The target is a cupin from Alphaproteobacteria, possibly a single domain of the full protein.

Target sequence: MAATVVDRFIDEVRSAVAEAPDAAAAVDRVVPLMRTLAGDRSWIRPEYYEVDADQGFGIVVLHEEPQDGFLVETICWAPGRGVAPHDHRTWGVVIGLDGREVNVDWRRLDDGKVPGRATLETAAETVVEQGVVKTFAPADIHSIRNASDRPSLSLHVYGRNLAKLDRSEFNPLAGTEAPCPKRAKKQANTE

Starting minibinder sequence: MEKRRYDVYLFTARGSQIYTIEAPADADLDDLTAELVRRFSRELRDENGRPMPIEPSNVNIEPA

Co-folded model of the target and the binder:
Amino acid sequence: MAATVVDRFIDEVRSAVAEAPDAAAAVDRVVPLMRTLAGDRSWIRPEYYEVDADQGFGIVVLHEEPQDGFLVETICWAPGRGVAPHDHRTWGVVIGLDGREVNVDWRRLDDGKVPGRATLETAAETVVEQGVVKTFAPADIHSIRNASDRPSLSLHVYGRNLAKLDRSEFNPLAGTEAPCPKRAKKQANTE
Amino acid sequence: MEKRRYDVYLFTARGSQIYTIEAPADADLDDLTAELVRRFSRELRDENGRPMPIEPSNVNIEPA
Repeated sequence: MAATVVDRFIDEVRSAVAEAPDAAAAVDRVVPLMRTLAGDRSWIRPEYYEVDADQGFGIVVLHEEPQDGFLVETICWAPGRGVAPHDHRTWGVVIGLDGREVNVDWRRLDDGKVPGRATLETAAETVVEQGVVKTFAPADIHSIRNASDRPSLSLHVYGRNLAKLDRSEFNPLAGTEAPCPKRAKKQANTE
Repeated sequence: MEKRRYDVYLFTARGSQIYTIEAPADADLDDLTAELVRRFSRELRDENGRPMPIEPSNVNIEPA
């Protein structure tokens, strides 16, 4: 039952992405599909709430489309944990499933021409809780933190597999930009 | 003692992390940084299970 719902969602995303003429269209077509899936809690499994103690969150990969295609995953953030500003180098859509997490959008003030340096300022905050959507253009910079005392869970779709992209992370307090290291992930169990 | 929340940014070879902690509102942030550096140096391991070198420059603190 739950596997059928996620499999259907993946098929729908595949069709939507294949028919989209660009990233913005892909995002617009994927958002309503994510709202539908997020409205059905039957597919959410206990293992999606497992976190990696060292990184403070757990990533469960639900689907990796062949040939460097779209990625579907869940992320669970432990209470009090998060990551500094980073980009994705592809479009993204995130929807809250459970708990609450704070998304901060950042604006880059420098022109990117001095290697290793970046000046950022906060632009907006969004509390991502059940049903709340955030979308990202490829260059958008954001950070996430779970400022609550309970886990947060969200569903993520990205236009490409993030592990294959040369993404950046940023230290806004030091004014630096560096390569984003790969994060530990798990593959979803079969239903 | 009045407490407040702080966001702690930690940058290591394994990537960035944020910790939200509570500490006295009048905490000396240099002392708090030193304490966190000692804790992280004791607790954090690299991908090979070896202690990660943590320096004060890897840790930034701001009020939440």

All structures and effects described here are computed predictions, evaluated where the two proteins meet, and none is measured.

What happens with glutamine in place of Ile18, on the binder's second strand?

Predicted binding is reduced. Ile18 makes a backbone-to-backbone hydrogen bond with the target's Gly82 and rests against Gly82, Val83 and Ala84. With glutamine, the binder cannot be placed reliably on the target, so there are no new contacts to compare. A reasonable inference is that this small, nonpolar patch suits a branched hydrocarbon better than an amide, which needs hydrogen-bond partners once it leaves water. The starting design remains the current lead.

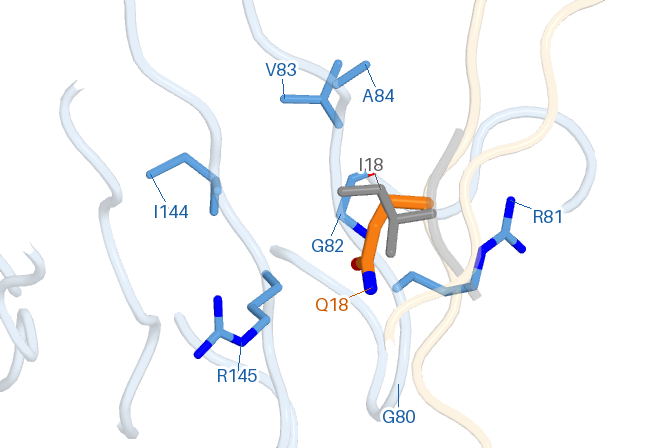
Glutamine (orange) in place of the binder's Ile18 (gray), with target residues in blue, including Gly82, Val83, Ala84 and Arg145. These views use one predicted model apiece and draw its polar contacts as dashes; a bond that most other predictions lack is treated as absent in the text.

How does a candidate fare with threonine in place of Ile61, on the binder's third strand?

The mutation is predicted to be neutral. Isoleucine only grazes the target's Leu173, and threonine makes no consistent contact with the target. So marginal a contact apparently costs little to give up, and the current lead keeps Ile61.

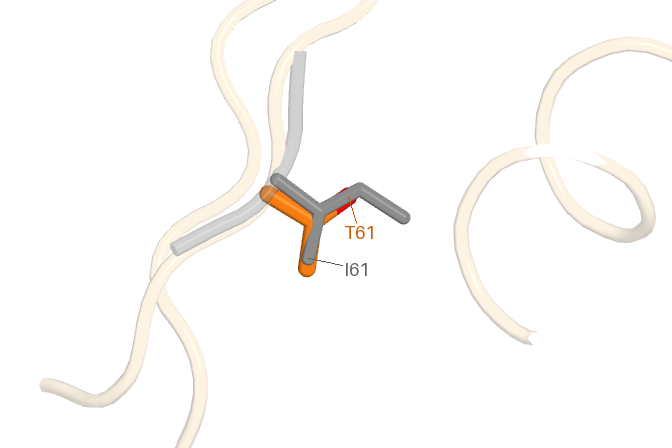
Threonine in place of the binder's Ile61, with no target residue near enough to be drawn.

What is the effect of arginine in place of Tyr19, on the binder's second strand?

Predicted binding is improved, and this candidate becomes the current lead. Tyrosine lies against the target's Arg81 and hydrogen bonds to it. Arginine keeps the packing but loses that bond and brings its own positive charge close to that of Arg81. Elsewhere, the binder's Arg5 loses its hydrogen bond to the backbone of the target's Ala147. These changes would ordinarily count against a design, so the contacts do not explain the gain.

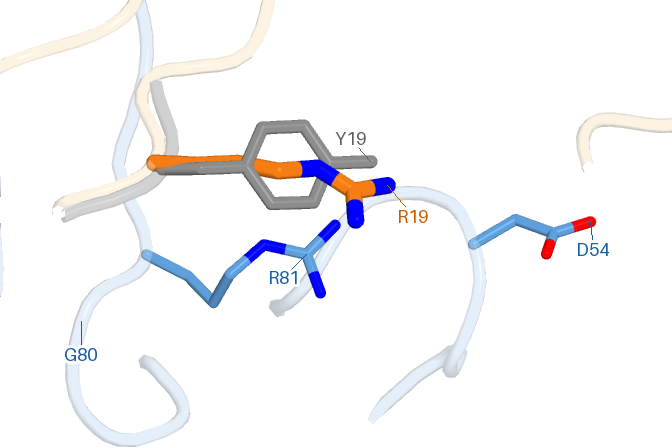
Arginine in place of the binder's Tyr19, beside the target's Asp54, Gly80 and Arg81.

With Arg19 carried forward, what comes of phenylalanine in place of Ile61 on the binder's third strand?

This mutation is predicted to be deleterious. The ring, like the isoleucine before it, only brushes the target's Leu173, so its extra bulk adds no real packing. The backbone of the binder's Arg45 gains a hydrogen bond to the target's Asp54, which does not account for a loss. Since the smaller threonine is tolerated at position 61, the ring may fit poorly within the binder itself, though the contacts cannot show this. Ile61 stays.

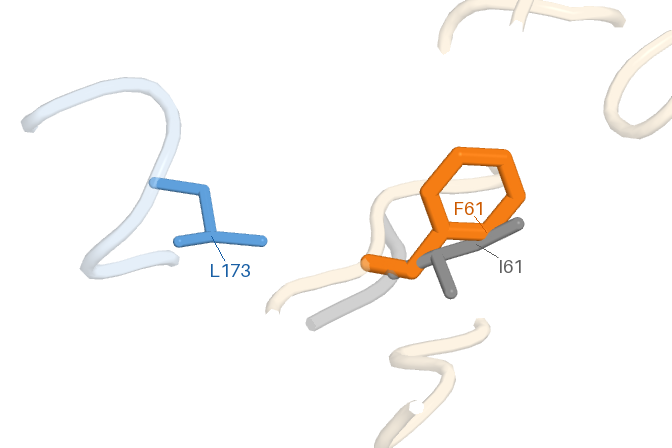
Phenylalanine in place of the binder's Ile61, near the target's Leu173.

How does the design respond to isoleucine in place of Thr20, on the binder's second strand?

Predicted binding is greatly improved. Both residues make a backbone-to-backbone hydrogen bond with the target's Gly80, and in the current lead that is threonine's only contact. Isoleucine also nestles against the target's Gly80, Arg145 and Ala147, while the binder's Arg5 regains its hydrogen bond to the Ala147 backbone.

Both side chains branch at the beta carbon, a shape well suited to strands, but isoleucine is larger and entirely nonpolar. It probably preserves the strand pairing while covering surface that threonine leaves open. Even a charged residue such as Arg145 offers a hydrocarbon stem for this kind of packing. Ile20 joins Arg19 in the current lead.

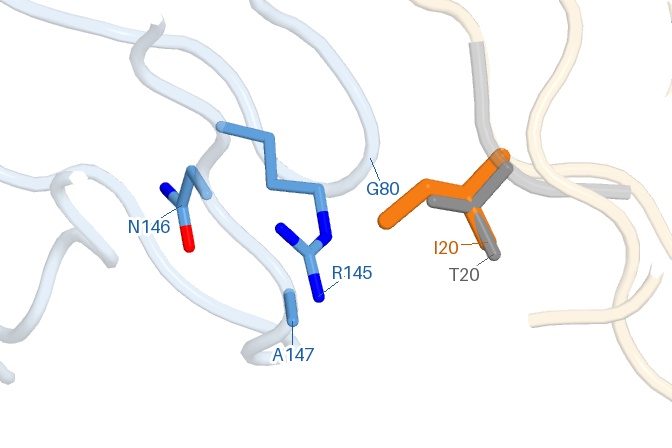
Isoleucine in place of the binder's Thr20, with the target's Gly80, Arg145, Asn146 and Ala147.

What about valine in place of Ile20, at the same binder position?

Here predicted binding is reduced. Valine retains the backbone hydrogen bond and the packing with the target's Gly80, but no longer reaches Arg145 or Ala147. It is nonpolar like isoleucine, yet about the size of threonine. Taken together, the three residues suggest that reach matters here, with isoleucine's additional carbon bridging the gap to the target. The current lead keeps Ile20.

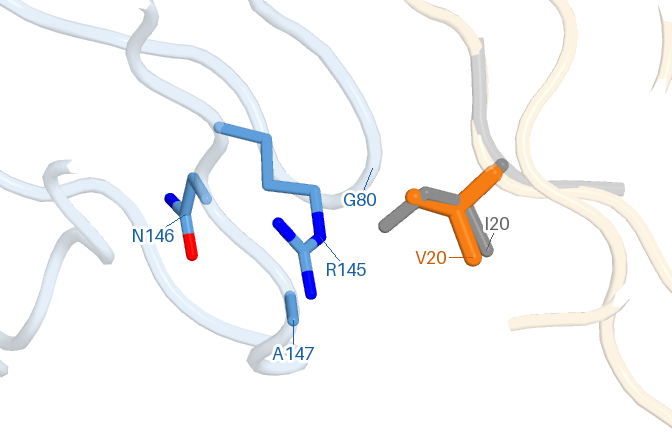
Valine in place of the binder's Ile20, with the target's Gly80, Arg145, Asn146 and Ala147.

What follows from lysine in place of Arg45, in a binder loop?

Predicted binding is unchanged. Either side chain makes only glancing contact with the target's Asp54. The mutation conserves a long, positively charged residue at the fringe of the interface, which plausibly explains the lack of effect. It is not carried forward.

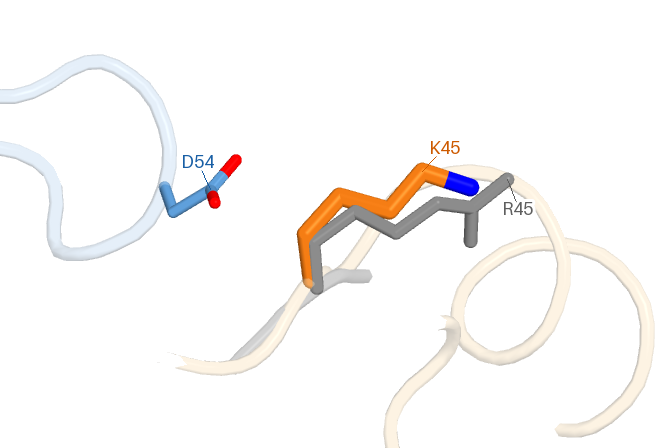
Lysine in place of the binder's Arg45, near the target's Asp54.

How does a candidate do with serine in place of Asn60, on the binder's third strand?

The mutation is predicted to be beneficial. Serine does what asparagine does, hydrogen bonding to the target's Asn171 and lying against Leu173. The differences appear elsewhere: the binder's Phe11 now packs against the target's Glu169, and the binder's Glu62 against the target's Leu173. One reading is that a shorter side chain supplies the hydrogen bond while letting this part of the binder settle closer. The current lead now carries Arg19, Ile20 and Ser60.

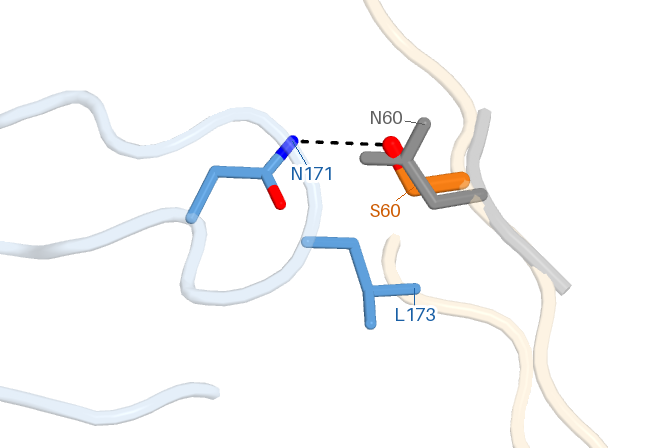
Serine in place of the binder's Asn60, beside the target's Asn171 and Leu173.

What results from isoleucine in place of Glu62, further along the binder's third strand?

It is predicted to be deleterious. Glutamate leans on the target's Leu173, whereas isoleucine finds no lasting contact with the target, and the binder's Tyr9 loses its own packing against Leu173. A nearby leucine therefore does not guarantee a gain from a hydrophobic mutation. Perhaps the longer, more flexible glutamate reaches a surface that the branched isoleucine cannot. Glu62 is retained.

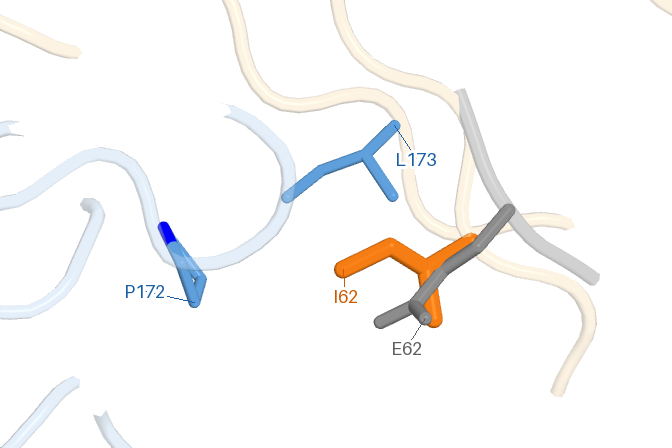
Isoleucine in place of the binder's Glu62, near the target's Pro172 and Leu173.

What happens with glutamate in place of Ser16, on the binder's second strand?

Predicted binding is sharply reduced. Serine sits against the target's Ala84 and hydrogen bonds to that residue's backbone and to the target's Arg183. Its own backbone also bonds to the target's Glu169 and Arg183. With glutamate, no dependable arrangement of the complex emerges. The likely trouble is that a long, charged side chain cannot fit this closely surrounded site, and repulsion from Glu169 may add to the cost. The current lead keeps Ser16.

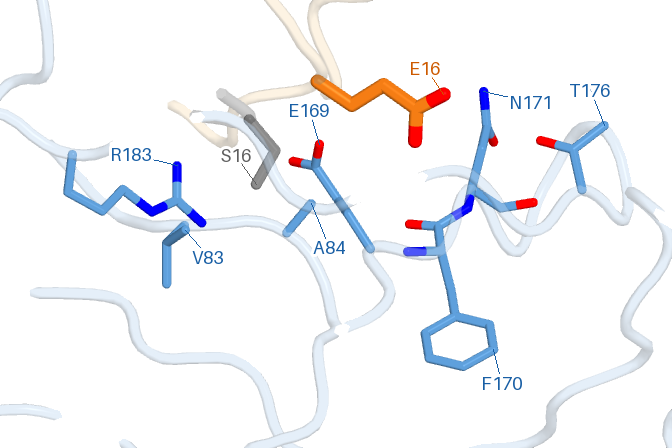
Glutamate in place of the binder's Ser16, among target residues including Ala84, Glu169, Asn171 and Arg183.

How does tyrosine in place of Ser16 compare with the current lead?

It is predicted to be strongly deleterious. Again the binder has no well-defined placement, so none of serine's contacts with the target's Ala84, Glu169 and Arg183 can be assumed to survive. Tyrosine is uncharged and has a hydroxyl, but holds it at the far end of a large ring. Charge alone thus cannot explain both results at this position, and lack of room is the simpler inference. Ser16 stays.

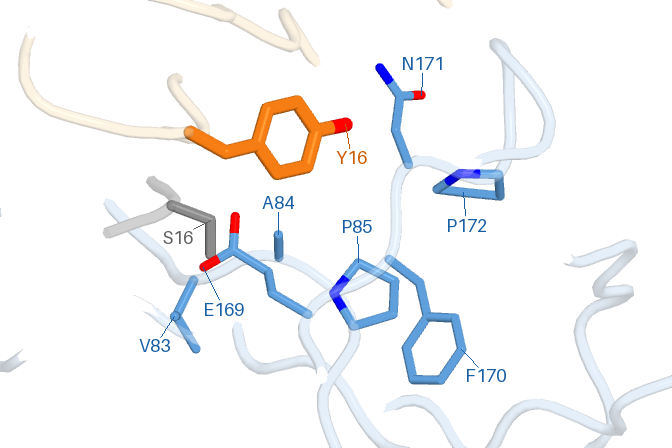
Tyrosine in place of the binder's Ser16, among target residues including Ala84, Pro85, Glu169 and Phe170.

What is the effect of phenylalanine in place of Arg19, on the binder's second strand?

This candidate's predicted binding is essentially unchanged. In the current lead, Arg19 lies along the target's Arg81 despite their like charges, and it now also hydrogen bonds to the backbone of the target's Asp54. Phenylalanine keeps only the packing, so the lost bond and the relieved repulsion may roughly cancel.

Tyrosine, arginine and phenylalanine all pack against Arg81. The contacts leave open why tyrosine trails arginine while phenylalanine matches it, and the comparisons are made in different sequence backgrounds. Arg19 remains.

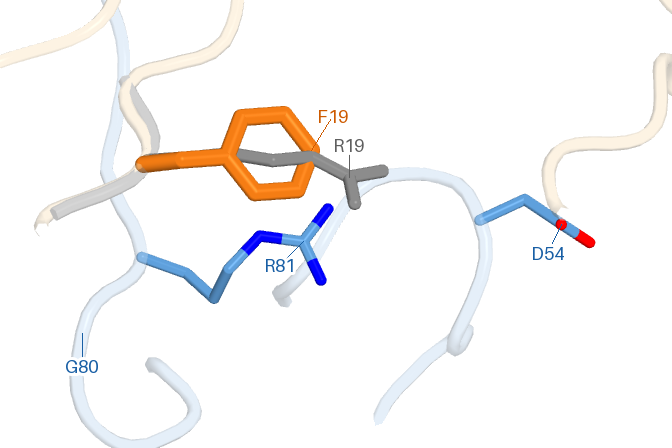
Phenylalanine in place of the binder's Arg19, beside the target's Asp54, Gly80 and Arg81.

Now that the binder carries Ser60, what comes of lysine in place of Arg45?

Once more the mutation is predicted to be neutral. Arginine and lysine alike just skim the target's Asp54 from this loop, so the mutation at position 60 does not seem to alter their minor role. Arg45 is kept.

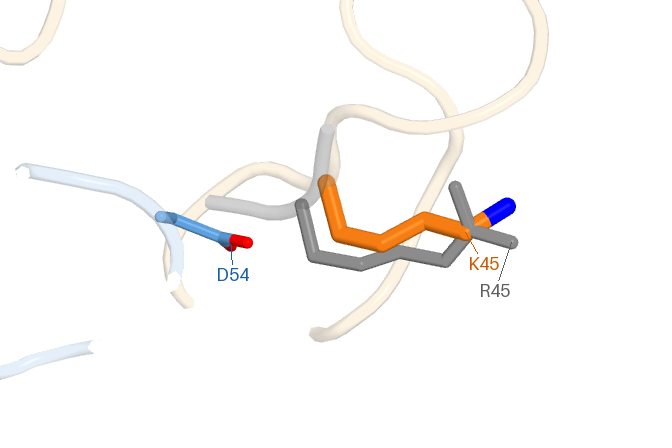
Lysine in place of the binder's Arg45, shown with the target's Asp54.

How does the design respond to lysine in place of Pro53, in a binder loop?

Predicted binding stays about the same. Neither residue is in regular contact with the target. Trading a rigid proline for a flexible, charged lysine could matter to the loop itself, but no effect is apparent at the interface. The current lead stands.

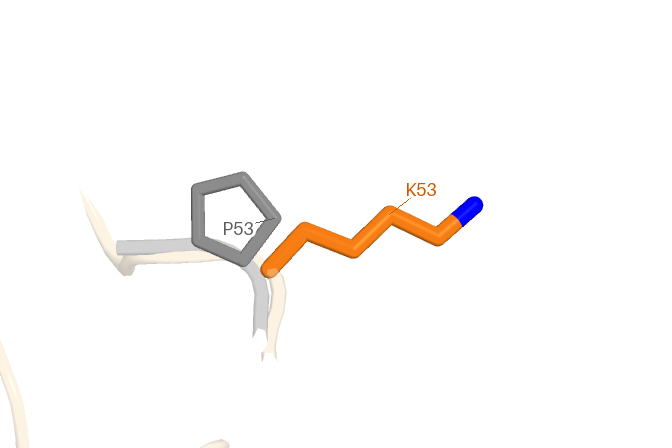
Lysine in place of the binder's Pro53, with no target residue close enough to appear.

What follows from glutamate in place of Ala13, in the loop between the binder's first and second strands?

The predicted effect is neutral. Alanine scarcely meets the target's Pro181, and the same is true of glutamate. The added length and charge probably extend into solvent, in contrast to the confined setting of position 16. Ala13 is retained.

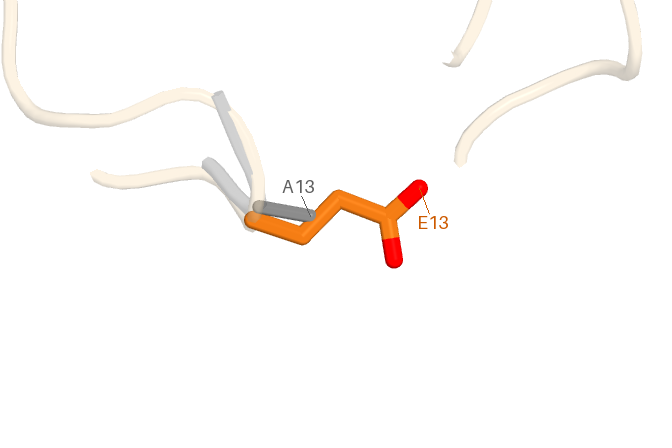
Glutamate in place of the binder's Ala13, with no target residue near enough to be shown.

How does a candidate fare with isoleucine in place of Ala27, in a binder loop?

Predicted binding is unchanged. Neither alanine nor isoleucine keeps up any contact with the target, so the added hydrophobic surface presumably has nothing on the target to cover. The mutation is not adopted.

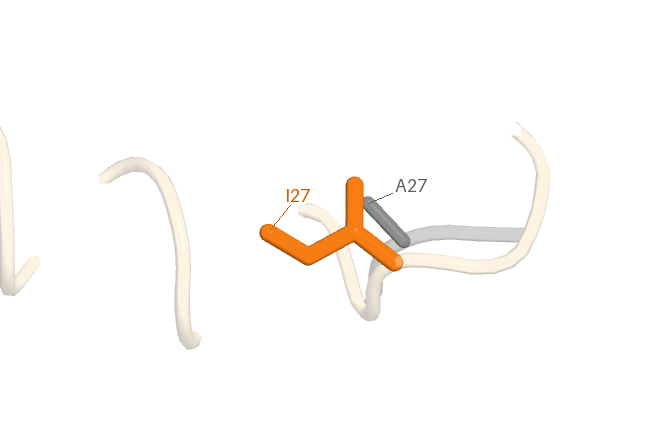
Isoleucine in place of the binder's Ala27, with no target residue within drawing range.

The best design overall has arginine in place of Tyr19, isoleucine in place of Thr20 and serine in place of Asn60. Its predicted binding is greatly improved over the starting design, and its interface is modelled with confidence.

Final sequence: MEKRRYDVYLFTARGSQIRIIEAPADADLDDLTAELVRRFSRELRDENGRPMPIEPSNVSIEPA

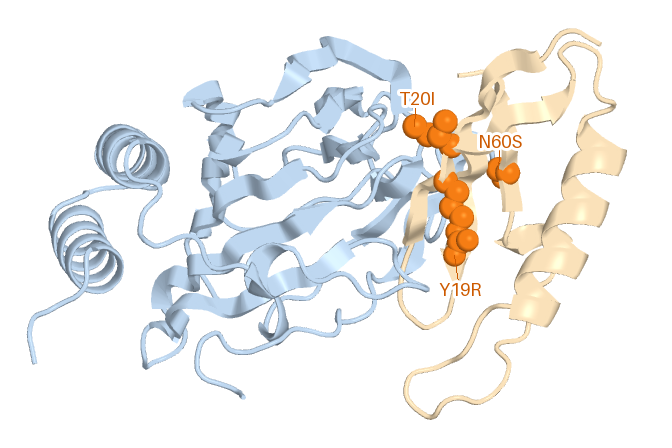
The whole final complex, with the target in pale blue, the binder in pale orange and the binder's mutated side chains, Arg19, Ile20 and Ser60, as orange spheres.

Against this target, the predictions favor a binder strand that pairs its backbone with the target's Gly80 and Gly82 and carries side chains sized for each site. Binder position 16 favors a small hydrogen-bonding residue, serine, beside the target's Ala84, Glu169 and Arg183. Position 18 favors nonpolar isoleucine over the target's Val83 and Ala84, and position 20 a hydrophobic side chain long enough to reach the target's Arg145 and Ala147. Position 19 accepts arginine or phenylalanine against the target's Arg81. On the binder's third strand, the predictions prefer a short polar residue at 60 to bond with the target's Asn171, and glutamate over isoleucine at 62 beside Leu173.

Other binder residues support the modelled interface, though no mutation tests them. Tyr9 and Phe11 lay aromatic rings on the target's Ala84 and the stretch from Glu169 to Leu173. The binder's Asp7 and Arg14 form salt bridges with the target's Arg145 and Asp52, respectively, and its Arg5 and Gln17 add hydrogen bonds.

On the binder, the predictions disfavor large side chains at 16, a polar amide at 18, shorter side chains at 20 and a bulky ring at 61. The mutations tried at loop positions 13, 27, 45 and 53, which have little or no contact with the target, offer no predicted gain.